# Reshaping a nanobody's interface with a DNA helicase

The target, a DNA helicase or one domain of it: MNDRETKAANAFKQRSLGRILIDFLETRRSGMSDSICLNRRGVQFWVEFKALEEWPKRASTCPMARCFEPGQIPFLRERIGWGGRGFVLAKIGTDWLLLNPMFDLFELNSRDLVEVASYAEGLDNIIQFLADLENK

The starting nanobody: QVQLQESGGGLVQAGGSLRLSCAASERLSNLQLMGWYRQAPGKEREFVATILSRGKTFYADSVKGRFTISRDNAKNTVYLQMNSLKPEDTAVYYCAAKLQGPRFNVYYWGQGTQVTVSS

Structure prediction before any mutation:
């Protein structure tokens, strides 16, 4: 994780204390997500953190076009395909988006990115959603 | 409150085609993304296809090139054209819609329609 991503991940950890157990991972495997999480209902999920200083000025620009290393999205998609859970948690400027990695996020402009977000209203609402995940 | 009604499921031989329809009680212009999910017995519900309000589409890797999602705003209906069907496509198919809101997203689900692909 770069410095901006590290700050976003620490904010998520701090605001989720007592509700979501988070292990940040150091790994040599290409593409493995930054963290593995567990809520109090026993639901395990992977989180890849992304952080951008600001939204792009032009409507046609895709804010996440260069955000992903090779293998990061395939890793999450594989976990989801096996019945697991995986998310991209993006901080763009002051906005937080919880994103489904099954979408081609790198090809979405700002409007479409917000449209596909599961939540775009603040970090506390995202944490509540993750804390409330249930086994299916 | 949004109601979604799927139709067009049935029994089809492998290699065949089906077209699923999802009629919405709300104007599609008031909805954001719409999509299709499926659930086979004993498995988790899985993503199949999504279409955004502006028409951009996304597909699960397992159905790319075989399935096509589309929407007809005049008919308040979303379609899933399923071609080259395989036995592993056998599942209950659910329509889903995301209601447009500034801060909170609500997903609505249909009752599901059975698709059975025989070998």
């Amino acid at each position: 994780m770069n410095d901006r991503e590290t700050k976003a991940a620490n904010a998520f950890k701090q605001r989720s204390l007592g509700r979501i157990l988070i292990d940040f991972l150091e790994t040599r495997r290409s593409g493995m997500s930054d963290s593995i999480c567990l809520n109090r209902r026993g639901v395990q999920f992977w989180v890849e953190f992304k952080a951008l200083e600001e939204w792009p000025k032009r409507a046609s620009t895709c804010p996440m076009a260069r955000c992903f290393e090779p293998g990061q999205i395939p890793f999450l998609r594989e976990r989801i395909g096996w019945g697991g859970r995986g998310f991209v948690l993006a901080k763009i400027g002051t906005d937080w988006l919880l994103l489904n990695p099954m979408f081609d996020l790198f090809e979405l402009n700002s409007r479409d990115l917000v449209e596909v977000a599961s939540y775009a209203e603040g970090l506390d609402n995202i944490i509540q959603f993750l804390a409330d995940l249930e086994n299916k | 409150q949004v109601q979604l009604q799927e139709s067009g499921g049935g029994l089809v031989q492998a290699g065949g085609s089906l077209r699923l329809s999802c009629a919405a009680s709300e104007r599609l212009s008031n909805l954001q993304l719409m999509g299709w999910y499926r659930q086979a017995p004993g498995k988790e519900r899985e993503f199949v296809a999504t279409i955004l309000s502006r028409g951009k589409t996304f597909y699960a890797d397992s159905v790319k090139g075989r399935f096509t999602i589309s929407r007809d705003n005049a008919k308040n209906t979303v379609y899933l054209q399923m071609n080259s069907l395989k036995p592993e496509d056998t599942a209950v198919y659910y329509c889903a819609a995301k209601l447009q809101g500034p801060r909170f997203n609500v997903y609505y689900w249909g009752q599901g329609t059975q698709v059975t692909v025989s070998s």

The modelled site centered on the target's helical residues R111, D112, E115 and V116. Target M102, F103 and L108 offered a hydrophobic surface on one side, and a strand running from S118 to A120 lay on the other. The nanobody met this site with all three CDR loops and part of its framework. Residue numbers run sequentially along each chain and follow no antibody scheme.

Every structure and binding outcome here came from computation rather than experiment. Each step made one or more swaps in the template, meaning the best design up to that point.

## 1. N105D

N105, in the binder's CDR3, hydrogen-bonded to the backbone of target A117 and S118. Swapping it for aspartate was predicted to leave binding about the same, and the template was kept. D105 only grazed those residues and target Y119, which suggested that the original hydrogen bonds contributed little on balance.

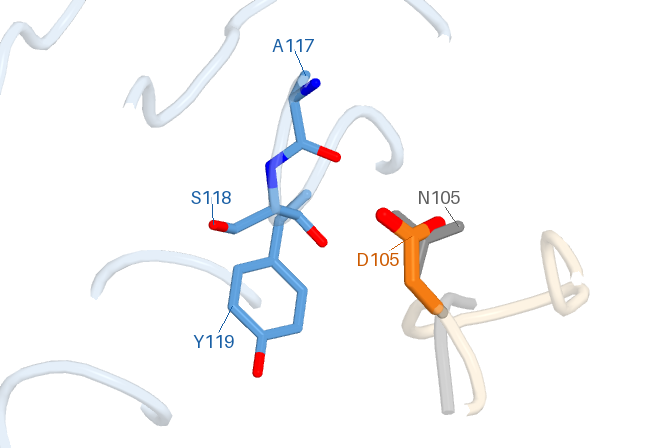
N105D beside target A117, S118 and Y119, with the old side chain in gray, the new one in orange and target residues in blue. Throughout, dashed lines are the polar contacts of just the one model drawn; the discussion ignores those that don't recur across predictions.

## 2. R54N/P102H

R54 in CDR2 rested against target R111, bringing like charges together, while P102 in CDR3 had no steady partner. Together, the swaps were predicted to improve binding, and both entered the template.

N54 hydrogen-bonded to target D112, and H102 still made no steady contact. Binder K56 left target L108 and formed a salt bridge with D112. Relief of charge repulsion may have helped, but neither swap could be credited alone.

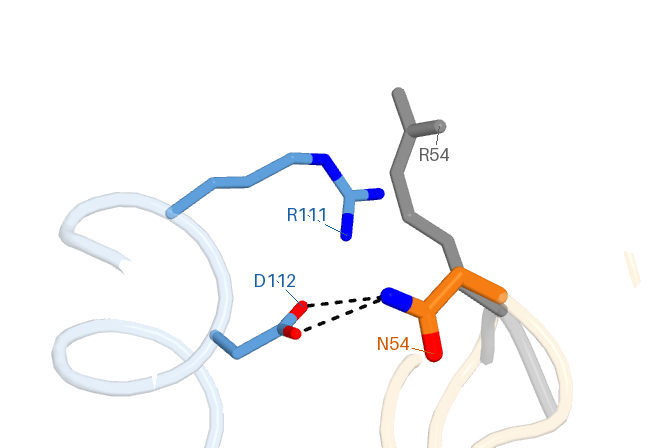
R54N with target R111 and D112.

## 3. S53K

Binder S53 hydrogen-bonded to target R111 and E115, and its backbone also bonded to E115. Lysine here was predicted to impair binding severely and was dropped. No reliable pose emerged, so contacts could not explain the loss. Lysine may have fitted poorly beside this helix, though one swap could not establish a rule about size or charge.

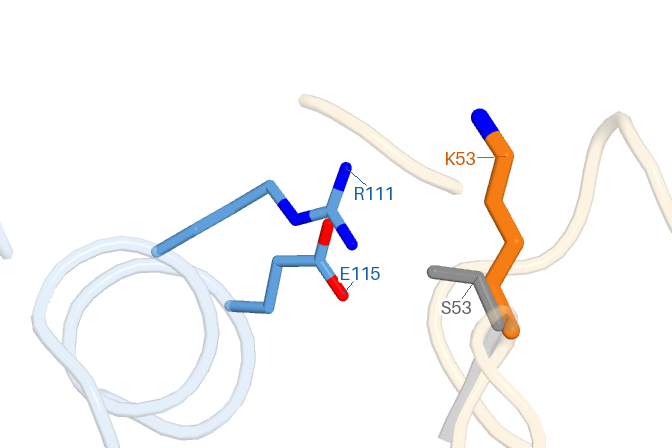
S53K with target R111 and E115.

## 4. L33I

In CDR1, L33 lay against target V116 and made a backbone hydrogen bond to target E115. Isoleucine was predicted to impair binding, so leucine stayed. The variant could not be placed with confidence. Isoleucine is as hydrophobic as leucine but branches closer to the backbone, suggesting that shape mattered here.

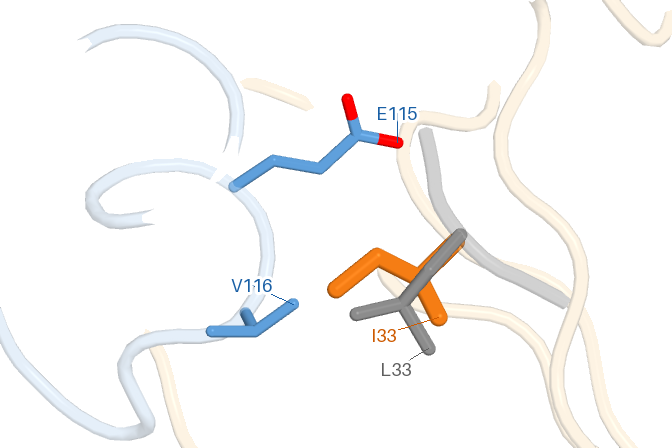
L33I laid onto the template's pose, with target E115 and V116.

## 5. F104T

Binder F104 only brushed target N125. With threonine in its place, predicted binding was essentially unchanged, and the swap was not carried forward.

T104 settled against target E121. Meanwhile, binder R103 gained a salt bridge to target D95, along with packing and a backbone-to-backbone hydrogen bond at target A120. CDR3 apparently had more than one comparable arrangement, and extra contacts did not guarantee a gain.

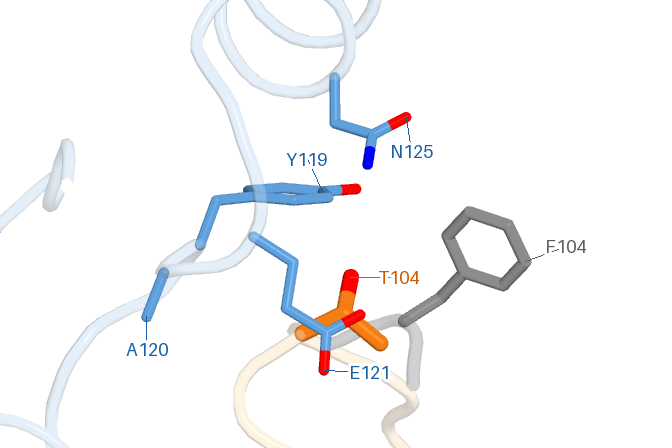
F104T among target Y119, A120, E121 and N125.

## 6. L33K

This step put lysine in place of binder L33, the partner of target V116 and E115. The swap was predicted to impair binding greatly and was discarded. There was no dependable pose to inspect, but burying a charge against a hydrophobic valine would probably be costly.

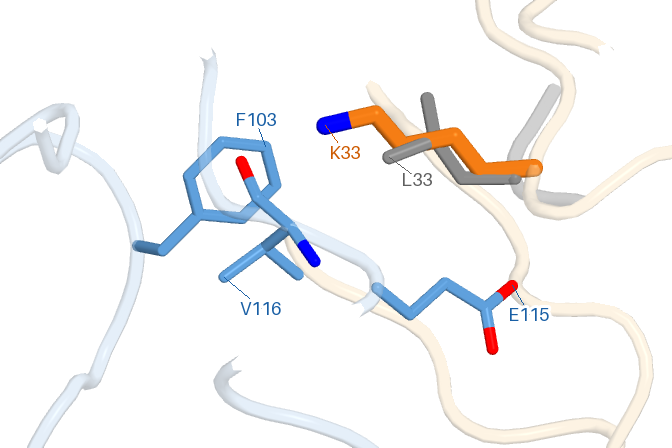
L33K superimposed on the template's pose, near target F103, E115 and V116.

## 7. R103W

In the template, binder R103 made only glancing contact with target E121. Tryptophan was predicted to impair binding sharply, and arginine remained. The variant's placement was uncertain. Since arginine had little contact to lose, difficulty accommodating the broad, rigid ring was a plausible cause.

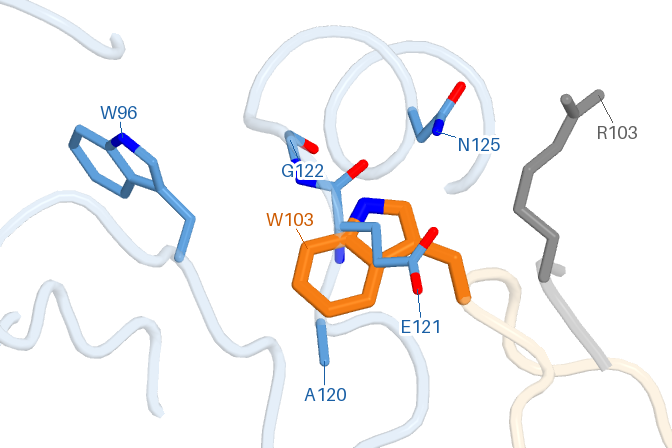
R103W laid onto the template's pose, with target W96, A120, E121 and N125.

## 8. F58M

F58 in CDR2 sat against target F103, D104 and L108. Methionine was predicted to improve binding substantially, and this variant became the template.

M58 touched the same target residues, while binder K56 returned to target L108 and gave up its salt bridge to D112. With the partners of position 58 unchanged, the likely advantage was fit: a flexible methionine can follow a hydrophobic surface in ways that a flat ring cannot.

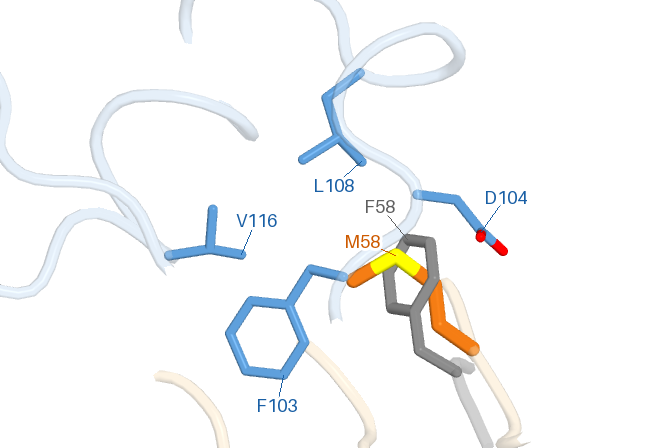
F58M with target F103, D104, L108 and V116.

## 9. N54R

Binder N54, which hydrogen-bonded to target D112, was changed back to arginine. The reversal was predicted to improve binding and was carried forward.

R54 again lay close to the like-charged target R111, but now formed salt bridges with target D112 and E115. Binder K56 gained a salt bridge to target E107, and binder S53 lost its hydrogen bond to R111. Attraction to the acids probably outweighed the repulsion. Arginine had returned to a template containing M58 and H102, so the gain in step 2 could not be read as a general preference for asparagine.

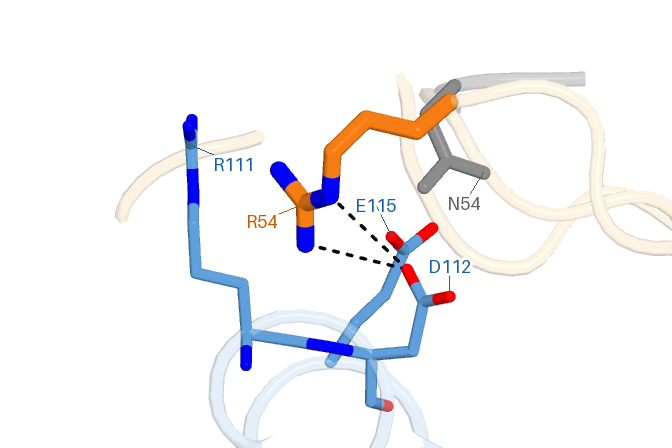
N54R beside target R111, D112 and E115.

## 10. L52M/F104M

Binder L52 nestled against target D112, E115 and V116, while binder F104 now rested on target N125. The double swap was predicted to impair binding heavily, and neither change was kept.

M52 retained leucine's partners, M104 merely skimmed target S118 and Y119, and binder K56 added packing against target E107. Either the loss of leucine's branched shape or the loss of the N125 contact might have mattered, but the step did not separate them.

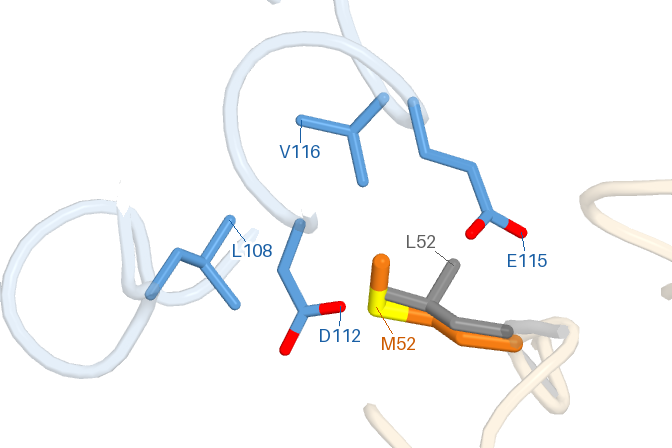
L52M with target L108, D112, E115 and V116.

## 11. L52K

Lysine next replaced binder L52 at its seat on target D112, E115 and V116. This was predicted to impair binding severely, leaving the template as it was. No trustworthy pose was found. Despite the nearby acids, the position probably needed nonpolar packing against the helix more than an opposite charge.

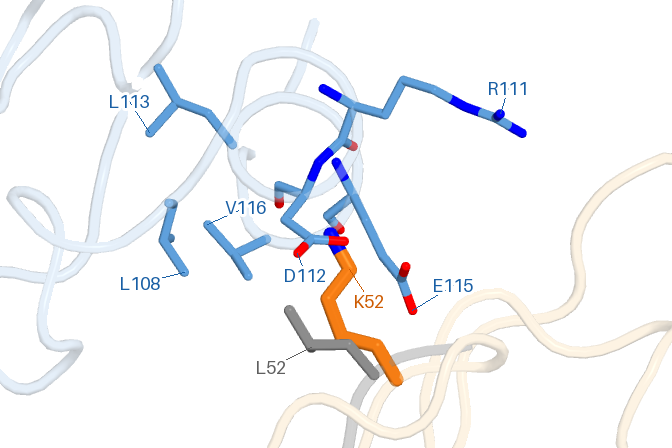
L52K overlaid on the template's pose, with target L108, R111, D112, E115 and V116.

## 12. K56H

Binder K56 formed a salt bridge with target E107 and lay along target L108. Histidine was predicted to impair binding by a wide margin and was set aside.

The pose shifted, bringing H56 against target W55. Binder E44 lost its contact with target K136, and binder N105 its packing on target S118. Shorter and mostly neutral, histidine likely could not reproduce lysine's combination of reach and charge.

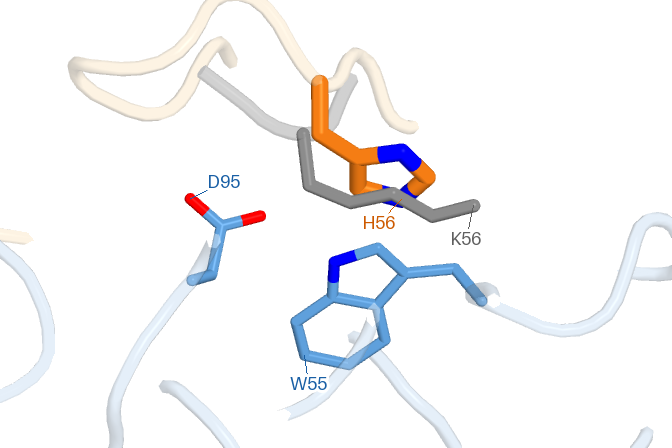
K56H with target W55 and D95, the old binder laid onto the new pose.

## 13. L33Y/R103V

Binder L33 touched target F103 and V116 and held its backbone hydrogen bond to E115. Binder R103 now leaned on target E121 and formed a salt bridge with it. The pair of swaps was predicted to impair binding greatly, so the template stood.

Y33 kept the hydrophobic partners but lost the hydrogen bond, while V103 left E121 and scarcely reached target A117 and S118. The bulkier tyrosine may have displaced the CDR1 backbone, although either swap could have caused the decline.

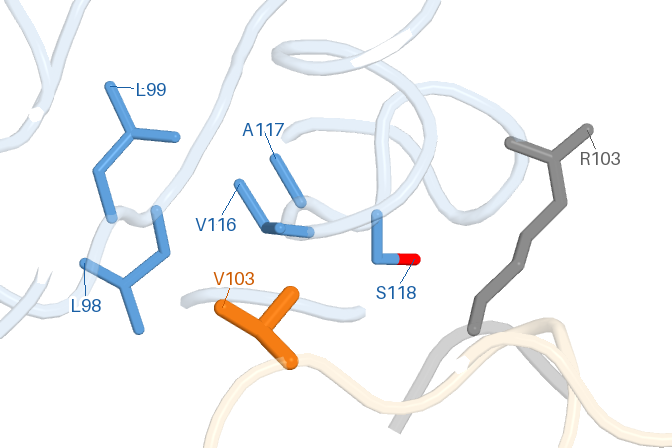
R103V near target L98, L99, V116, A117 and S118, the old binder laid onto the new pose.

## 14. R54K

Binder R54 bridged to target D112 and E115 while lying against R111. Lysine was predicted to impair binding and was not adopted.

K54 stayed beside R111 but made neither salt bridge. Elsewhere, binder N105 gained contact with target Y119, and binder E44 lost target K136. Lysine seemed to bear the repulsion without the compensation offered by arginine's broad guanidinium group.

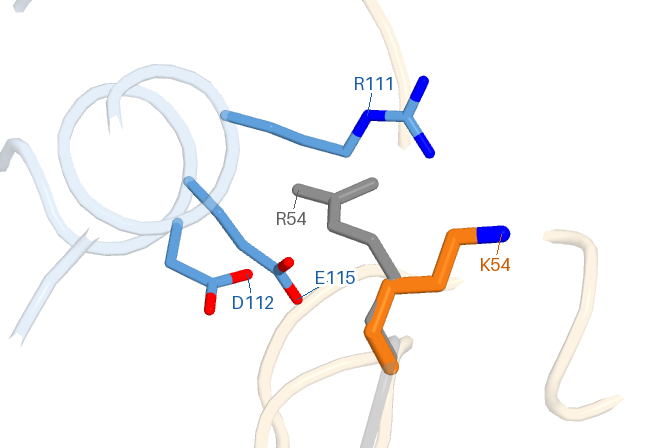
R54K with target R111, D112 and E115.

## 15. S53R

Binder S53 hydrogen-bonded to target E115 through both backbone and side chain. Arginine was predicted to make little difference to binding, and serine was retained.

R53 preserved the backbone bond and replaced the side-chain bond with packing on E115. The hydroxyl therefore looked dispensable in this template, and length or positive charge alone could not explain the lysine result in step 3, which came from an earlier template.

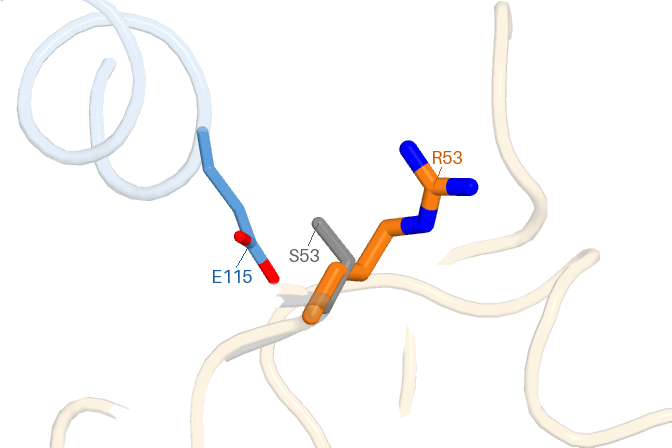
S53R beside target E115.

## 16. R103K

Binder R103 met target E121 through packing and a salt bridge. Predicted binding held about level with lysine, and the template did not change. K103 kept the packing without the bridge, suggesting that the ion pair was not essential. A long, flexible, polar side chain may have been enough, which would also fit the results with tryptophan and valine.

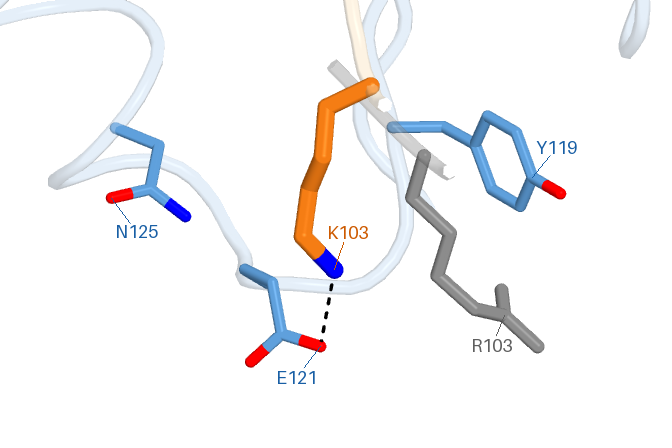
R103K with target Y119, E121 and N125.

## 17. L52Y

Binder L52, in contact with target D112, E115 and V116, was swapped for tyrosine. The change was predicted to impair binding drastically and was rejected. No pose could be assigned reliably, but the ring may have been too large. Taken with the lysine and methionine variants, this pointed to a space suited to leucine's compact, nonpolar shape.

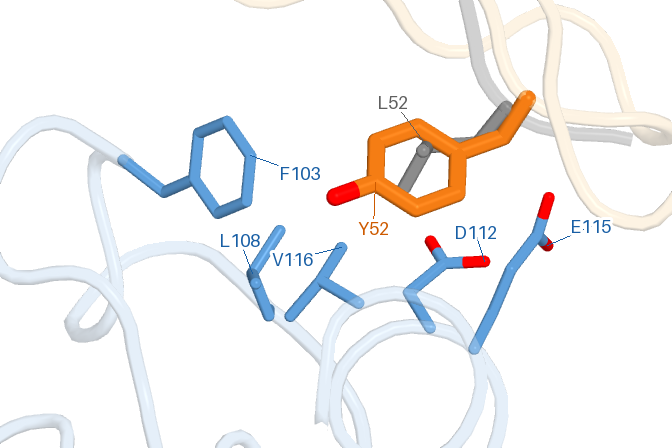
L52Y laid onto the template's pose, with target F103, L108, D112, E115 and V116.

## The final design and what the target favored

The best design was the template from step 9: QVQLQESGGGLVQAGGSLRLSCAASERLSNLQLMGWYRQAPGKEREFVATILSRGKTMYADSVKGRFTISRDNAKNTVYLQMNSLKPEDTAVYYCAAKLQGHRFNVYYWGQGTQVTVSS

It was predicted to bind far better than the starting nanobody, with a confidently modelled interface. Because position 54 had returned to arginine, it differed from the start only by F58M/P102H. Of these, only F58M was tested alone.

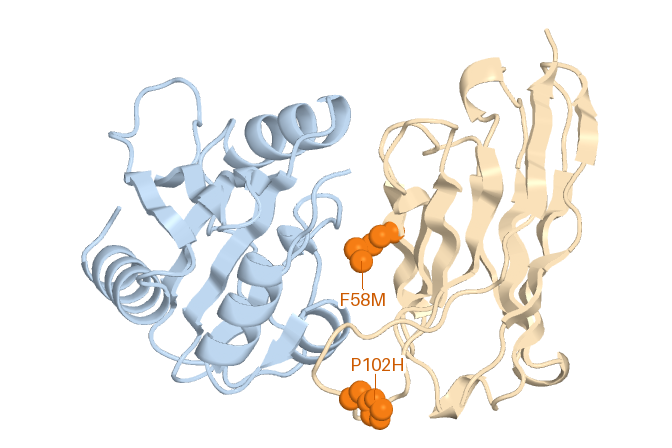
The final complex, with the target in pale blue, the binder in pale orange and side chains that differ from the start as orange spheres.

The predictions favored an interface carried by CDR2 and position 33 of CDR1. The target's hydrophobic surface of F103, L108 and V116 was best served by leucines at binder positions 33 and 52 and a flexible methionine at 58. Around that core, the target's acids favored long, positive side chains, with binder R54 reaching D112 and E115 and binder K56 reaching E107. Backbone hydrogen bonds from binder positions 33 and 53 also held target E115.

There was more latitude in CDR3, where R103K, F104T and N105D each left predicted binding about the same, as did S53R in CDR2. The predictions argued against charge or altered shape at binder positions 33 and 52, lysine at 53 or 54, histidine at 56, and tryptophan at 103.